The target is a four-helix bundle copper-binding protein from Chitinophagaceae, possibly one domain of a larger protein, and the binder is a 79-residue minibinder.

Target sequence: MTALAPSAQACLEAWINCENLLAEISLRQPGYAHSLEKTLDDCALMCMETWQAIKSNDPNTRNMMLLCIGLCEECADACNRYNDPFFSQCARACRKCANRMADVSLQSVLLQ

Starting binder: MPEPPPDVRDRFRQFFGPDELRRLMERFAGDPDLVPLLRHLGRITPVFFTEDLDDEEYELIARVLERYIDVFERLAAAL

Predicted complex (target, then binder):
Amino acid sequence: MTALAPSAQACLEAWINCENLLAEISLRQPGYAHSLEKTLDDCALMCMETWQAIKSNDPNTRNMMLLCIGLCEECADACNRYNDPFFSQCARACRKCANRMADVSLQSVLLQ
Amino acid sequence: MPEPPPDVRDRFRQFFGPDELRRLMERFAGDPDLVPLLRHLGRITPVFFTEDLDDEEYELIARVLERYIDVFERLAAAL
Repeated sequence: MTALAPSAQACLEAWINCENLLAEISLRQPGYAHSLEKTLDDCALMCMETWQAIKSNDPNTRNMMLLCIGLCEECADACNRYNDPFFSQCARACRKCANRMADVSLQSVLLQ
Repeated sequence: MPEPPPDVRDRFRQFFGPDELRRLMERFAGDPDLVPLLRHLGRITPVFFTEDLDDEEYELIARVLERYIDVFERLAAAL
């Protein structure tokens, strides 16, 4: 049994929060947050793949972390427009993930 | 005494074995309200069955799969 690395855990949590918000939106009025759905979908996919890359020590991991930062920040900004606790919870998870990915990927650059 | 909650792993195996998921996709593939949910289930499900998951990862992923099962069943029942 291996402990979940902090960077992998942040990606996992962001992915799960995006998927949970997508499920919540599907139960609300159709089209309620339609413009957010693609942003959530893209962010969820990138976070899931980054989480998998970290766990497998994929050589492309740093590049995926860098892409993840942008998608997570865009997603958090978009979620925050709704002033809704469910959306804010997702925004916080995405912002935490972006910050963690930035910290880890900058450390890798500085050590090169 | 309060009843223990159902084991999410057992519920998932009951509803989303490989044959069951494929049958749902075939049965509801033309429904514009359900197709996105089936797509998200199809993305998440392979991760759920990987042997890489520790207990905490498994539980978190299983919870989101359970939520998608609940959403799908609710919307499909409205048909």

The site is a helical surface of the target, where L12, W15, I16, M48 and W51 form a hydrophobic patch and A23 and L27 offer further nonpolar surface. Charged target residues E19, D41 and K55 lie alongside. The binder meets them with helices 3 and 4 and the intervening loop.

All structures and effects on binding here are computed predictions, not measurements. Each design changes binder positions in the template, meaning the best design so far, and is compared with it.

Q: Binder T45 in helix 3 and A78 in helix 4 have no steady target contact. Is binding worse or better with T to A at position 45 and A to R at position 78?

A: Better, by prediction, and both changes enter the template. A45 stays off the target and R78 only grazes target L27, so the contacts do not explain the gain.

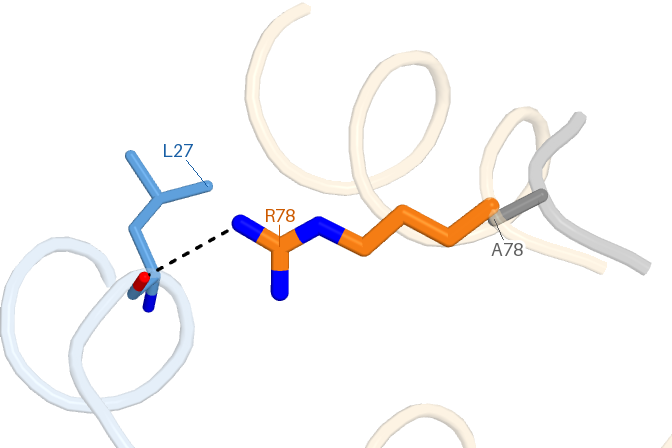
A to R at position 78, with the old side chain gray, the new one orange and target L27 blue. Each close-up shows one of several predicted models, with close polar atoms joined by dashes; the text counts only contacts that most of the models share.

Q: In helix 4, I61 rests against target L12, W15 and W51, and V64 against target I16 and E19. Will the target be bound less tightly after I to L at position 61 and V to L at position 64?

A: Yes, far less tightly, the prediction says. L61 keeps only target W15, L64 adds that same residue, and binder R43 loses its salt bridge to target E19. Leucine branches differently, which may shift the packing.

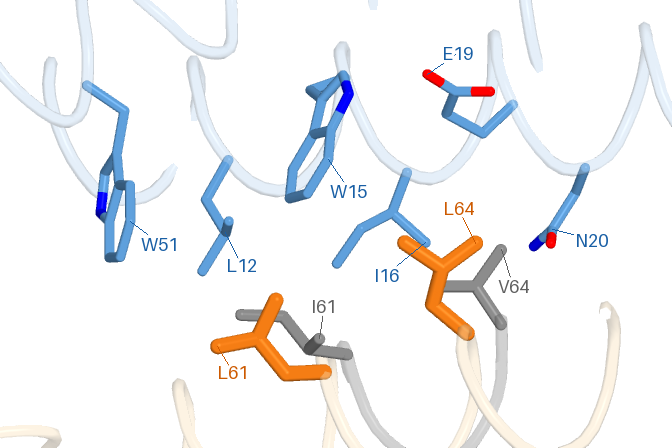
I to L at position 61 and V to L at position 64, near target L12, W15, I16 and W51.

Q: Binder I61 sits on the hydrophobic patch, while R78 brushes target L27. Might a design with I to F at position 61 and R to G at position 78 bind more poorly?

A: Yes, much poorer binding is expected. F61 keeps the old partners and adds target I16, while G78 has no steady contact. The contacts leave the drop unexplained, though the ring could crowd the patch or glycine could loosen the helix end.

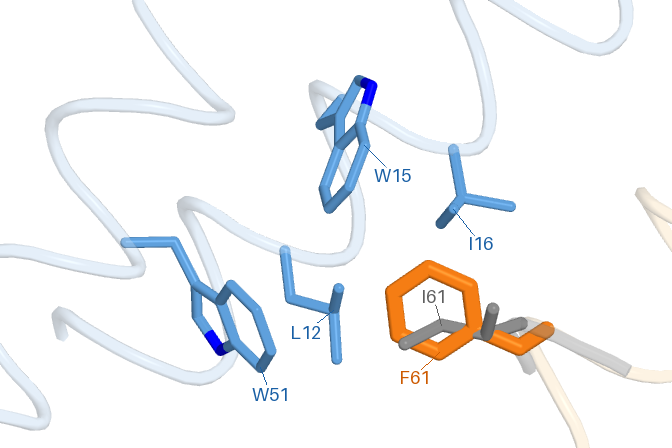
I to F at position 61, among target L12, W15, I16 and W51.

Q: L37 in helix 3 skims target A23 and S26, and loop residue E51 hydrogen-bonds to target Q52. Is it true that L to E at position 37 and E to Q at position 51 would leave binding unaffected?

A: No, predicted binding drops. E37 hydrogen-bonds to target S26, but Q51 only brushes target Q52 and K55, and binder L75 leaves target L27. The new bond may not repay those losses.

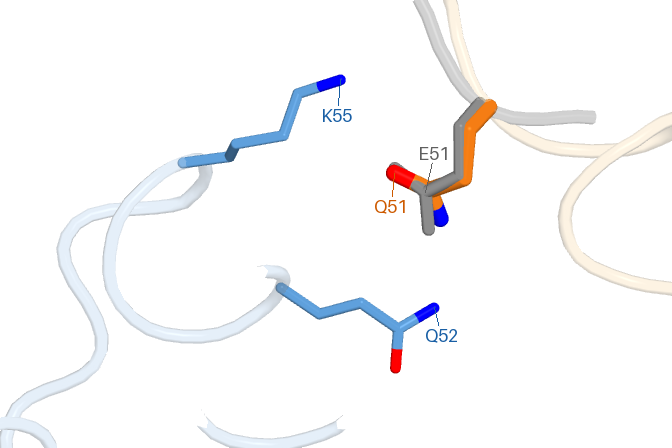
E to Q at position 51, beside target Q52 and K55.

Q: I44 in helix 3 lies against target W15 and E19, and L75 in helix 4 against target S26 and L27. Suppose I to D at position 44 and L to Y at position 75 were present. Would this be a poorer binder?

A: Yes, a far poorer one is predicted, with no reliable placement on the target. Aspartate beside a tryptophan and another acid is a plausible cause, although the bulky tyrosine may contribute.

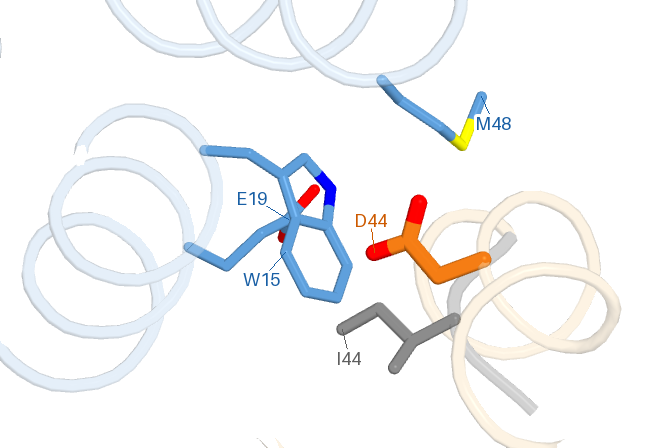
I to D at position 44, with target W15, E19 and M48.

Q: Loop residue L53 touches target W51, and R74 in helix 4 touches target L27. Is binding worse or better with L to R at position 53 and R to M at position 74?

A: Far worse, as computed, and the bound arrangement is uncertain. Arginine may cover the tryptophan less well than leucine does, but neither change is tested alone.

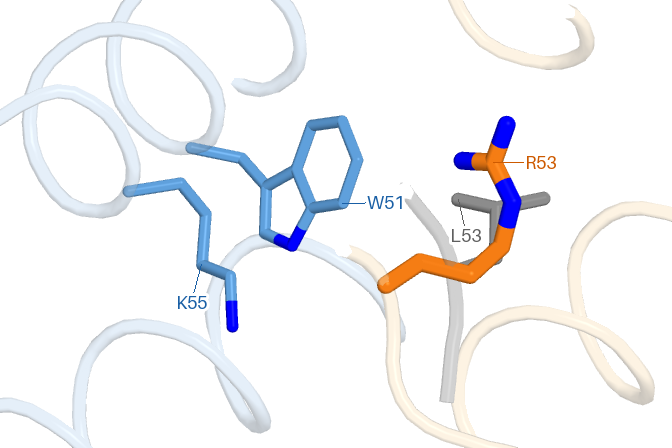
L to R at position 53, near target W51 and K55.

Q: Loop residue D52 makes a backbone hydrogen bond to target K55, and R67 in helix 4 forms a salt bridge with target E24. Will the target be bound less tightly after D to P at position 52 and R to F at position 67?

A: No, tighter binding is predicted, and this becomes the template. P52 keeps the backbone bond, while F67 spreads over target N20, A23, E24 and F86. Broad ring packing may outweigh an exposed salt bridge, and proline may steady the loop.

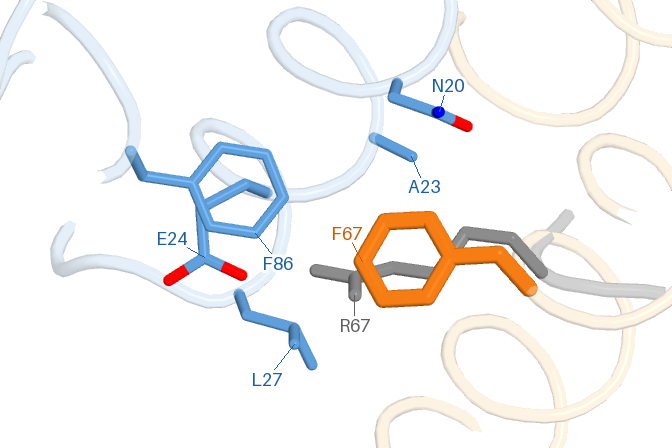
R to F at position 67, with target N20, A23, E24 and F86.

Q: In helix 4, E57 touches target L12, hydrogen-bonds to target W51 and pairs with target K55. Binder Y68 lies on target E19 and A23, hydrogen-bonding to the former's backbone. Might E to R at position 57 and Y to F at position 68 give poorer binding?

A: Yes, far poorer binding is expected, and no dependable complex emerges. Arginine probably repels target K55, and phenylalanine lacks the hydrogen-bonding hydroxyl. Either could be responsible.

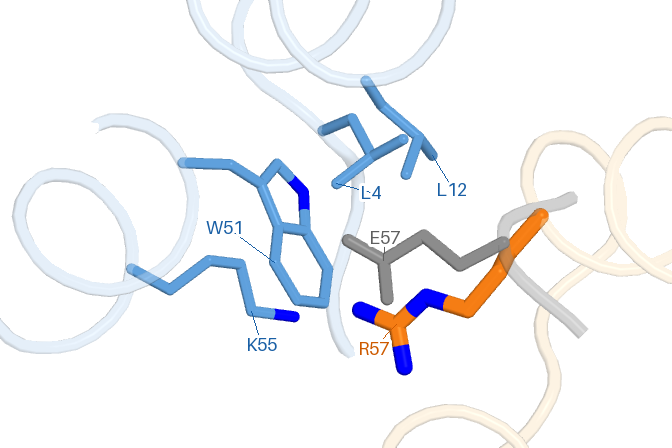
E to R at position 57, near target L12, W51 and K55.

Q: In helix 3, H40 touches target L22, and V47 nestles among target W15, M48 and W51. Is it true that H to R at position 40 and V to A at position 47 would leave binding unaffected?

A: No, modelled binding falls steeply. R40 adds a salt bridge to target D41, but A47 scarcely reaches target W15, W51 and Q52. Alanine is probably too small for this spot.

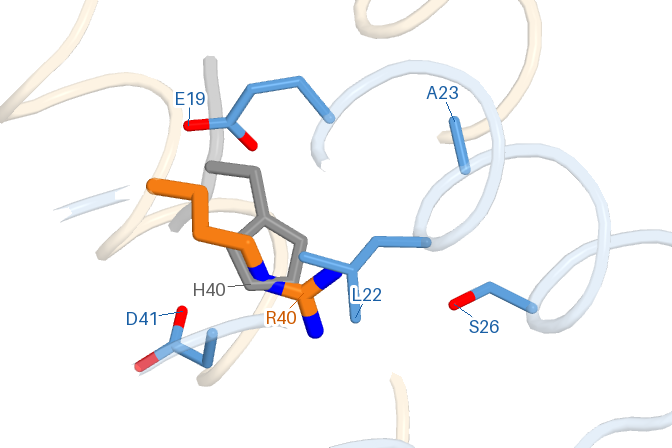
H to R at position 40, with target E19, L22 and D41.

Q: Loop residue D54 has no steady contact, whereas binder E57 engages target L12, W51 and K55. Suppose D to E at position 54 and E to D at position 57 were present. Would this be a poorer binder?

A: Yes, much poorer by prediction, and its position on the target is unclear. Both changes preserve charge, which suggests that position 57 needs glutamate's reach, though an effect on the loop remains possible.

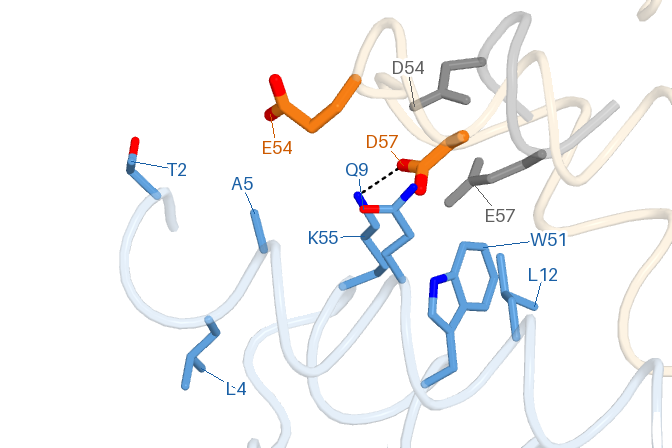
D to E at position 54 and E to D at position 57, near target L12, W51 and K55.

Q: Binder V47 meets target W15, M48 and W51, and V71 in helix 4 meets target A23 and L27. Is binding worse or better with V to Y at position 47 and V to M at position 71?

A: Much worse, the computation indicates, with no trustworthy bound structure. Larger side chains may not fit where the valines do.

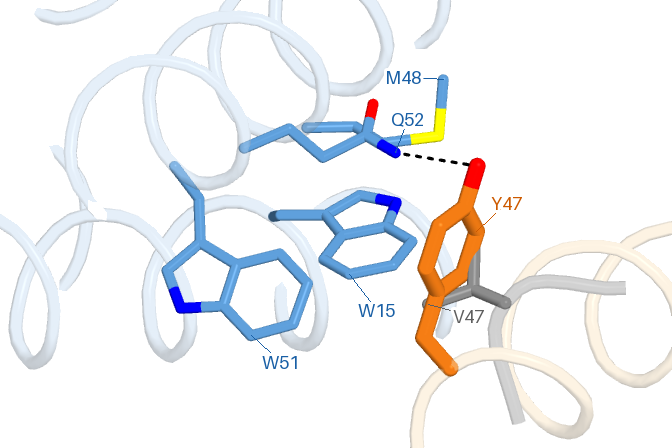
V to Y at position 47, among target W15, M48 and W51.

Q: Binder F67 covers target N20, A23, E24 and F86, and binder R78 now hydrogen-bonds to the backbone of target L27. Will the target be bound less tightly after F to D at position 67 and R to K at position 78?

A: Yes, a far looser hold is predicted. D67 merely grazes target N20, and K78 has no lasting contact. Lost ring packing, repulsion from target E24 and the missing backbone bond could all contribute.

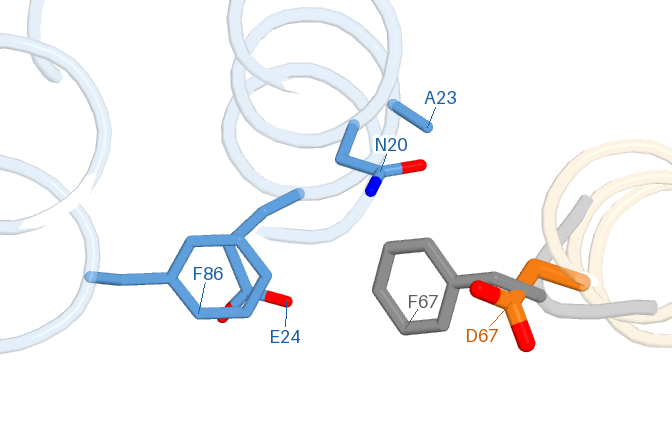
F to D at position 67, beside target N20, A23, E24 and F86.

Q: Binder L37 now rests on target A23, and binder E51 still bonds to target Q52. Might a design with L to D at position 37 and E to Q at position 51 bind more poorly?

A: Yes, much poorer binding is expected. D37 hydrogen-bonds to target S26, Q51 hardly reaches target Q52, and binder I44, I61 and Y68 lose contacts. As with glutamate, an acid at position 37 may unsettle packing elsewhere.

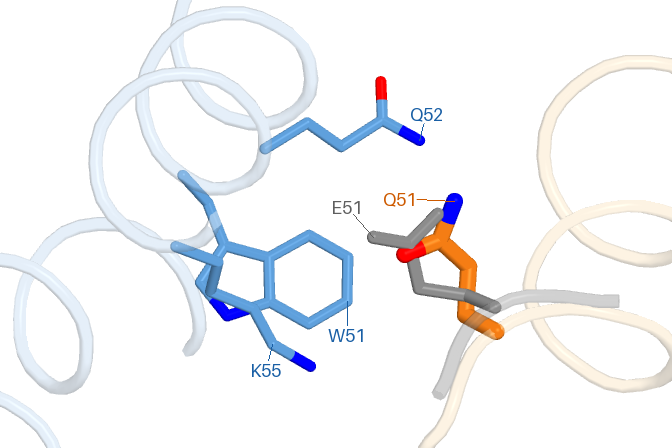
E to Q at position 51, with target W51, Q52 and K55.

Q: R43 in helix 3 forms salt bridges with target E19 and D41 and touches target M48. Binder I61 contacts target L12, W15 and W51. Is it true that R to K at position 43 and I to L at position 61 would leave binding unaffected?

A: No, predicted binding drops sharply. K43 only skims target W15 and E19, and L61 only brushes target I16. Lysine seems unable to span the acids as arginine's broad tip does, and leucine again appears to fit position 61 poorly.

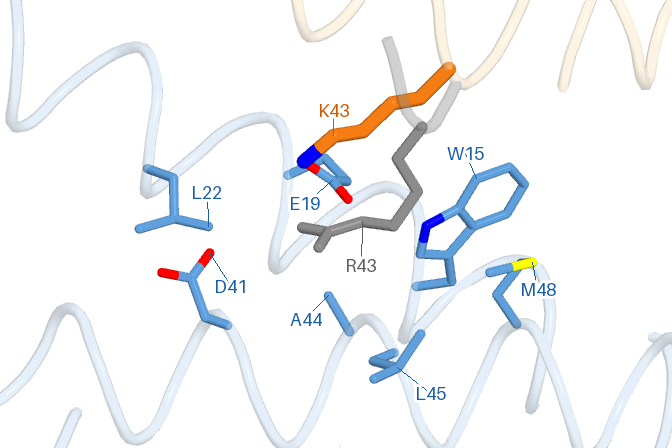
R to K at position 43, near target W15, E19, D41 and M48.

Q: Binder P52 bonds through its backbone to target K55, and binder L75 lies on target S26 and L27. Suppose P to K at position 52 and L to M at position 75 were present. Would this be a poorer binder?

A: Yes, a poorer one, as modelled. K52 keeps the backbone bond, while M75 retains target S26 but loses target L27. Reduced packing or a more flexible loop may be the cost.

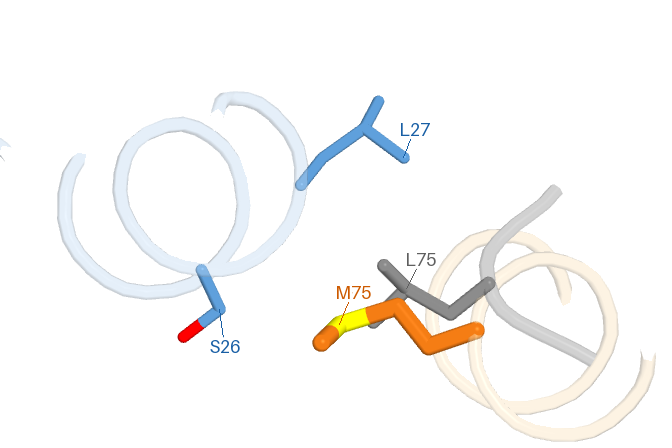
L to M at position 75, beside target S26 and L27.

Q: Binder H40 touches target L22, and binder E51 hydrogen-bonds to target Q52. Is binding worse or better with H to R at position 40 and E to Q at position 51?

A: Better, by prediction, and both join the template. R40 stays on target L22 and Q51 lightly touches target Q52 and K55, which does not explain the gain. It does suggest that the earlier losses involving these changes come from their companions at positions 47 and 37.

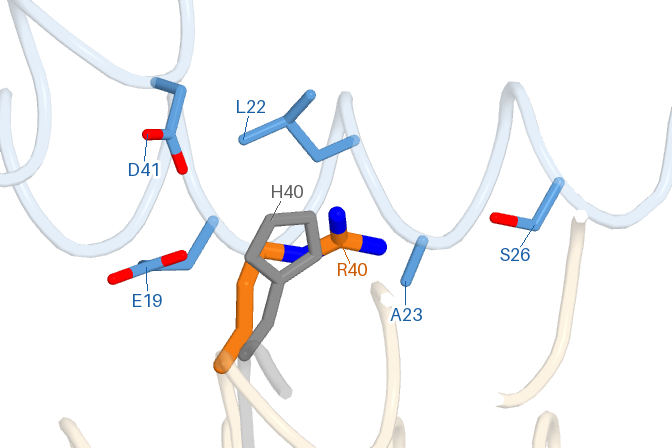
H to R at position 40, near target E19, L22 and D41.

Q: Binder Q51 grazes target Q52 and K55, and binder V64 touches target I16. Will the target be bound less tightly after Q to M at position 51 and V to L at position 64?

A: No, more tightly, as computed, and this becomes the template. M51 settles against target W51, Q52 and K55, and L64 against target I16, E19 and N20. Binder P52 and E57 lose hydrogen bonds, but added packing probably compensates. The earlier loss with L64 therefore more likely stems from position 61.

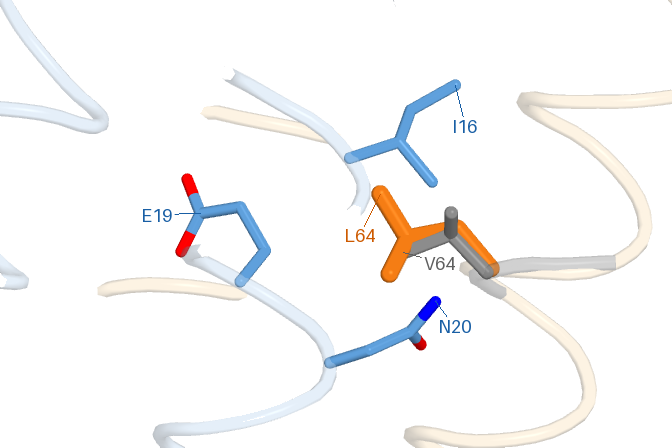
V to L at position 64, with target I16, E19 and N20.

Q: Neither E26 in helix 2 nor P36 in helix 3 steadily contacts the target. Might E to R at position 26 and P to D at position 36 give poorer binding?

A: No, similar binding is expected, and the template stays. Both new residues remain off the target, which probably explains the indifference, although binder R40 gains a salt bridge to target E19.

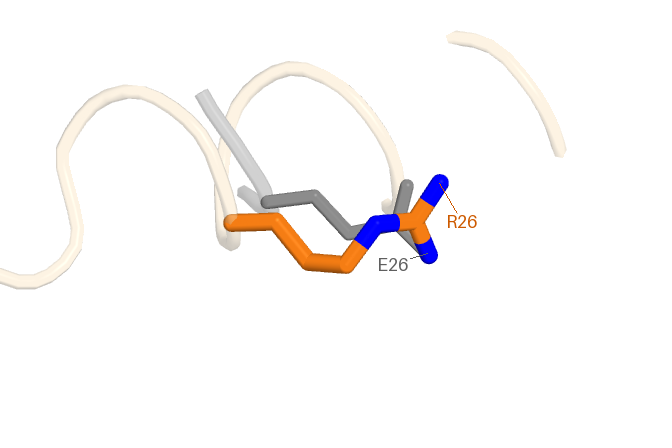
E to R at position 26, with no target residue close enough to draw.

The best design overall carries R40, A45, M51, P52, L64, F67 and R78. It is predicted to bind far better than the starting binder, through a confidently modelled interface.

Final binder: MPEPPPDVRDRFRQFFGPDELRRLMERFAGDPDLVPLLRRLGRIAPVFFTMPLDDEEYELIARLLEFYIDVFERLAARL

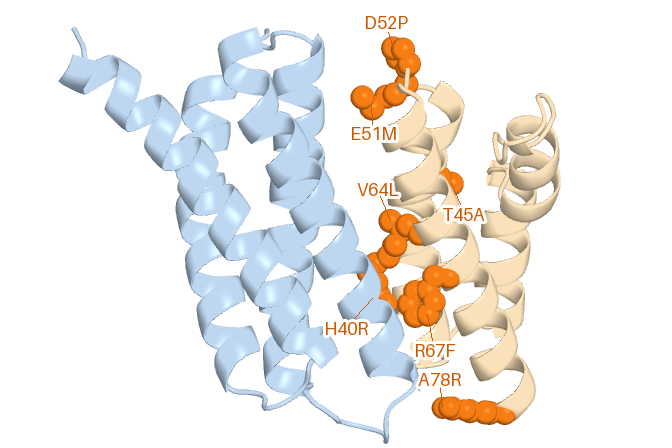
The final complex, with the target pale blue, the binder pale orange and side chains that differ from the start as orange spheres.

The predictions favor closely fitted nonpolar side chains over the target's hydrophobic patch: binder I44, V47, L53, L60 and I61, extended by M51 and L64. Toward target A23 and L27, they favor an aromatic ring at binder position 67, supported by binder L37, V71 and L75. The preferred polar groups are specific: arginine at position 43 for target E19 and D41, glutamate at 57 for target K55, tyrosine at 68 for the backbone of target E19, and arginine at 78 for that of target L27.

Because the changes come in pairs, these individual preferences remain inferences. The predictions disfavor acids at positions 37, 44 and 67, a much smaller or larger residue at 47, and a different shape at 61. Even charge-preserving swaps at 43 and 57 accompany large predicted losses, so reach and shape deserve as much attention as chemical class.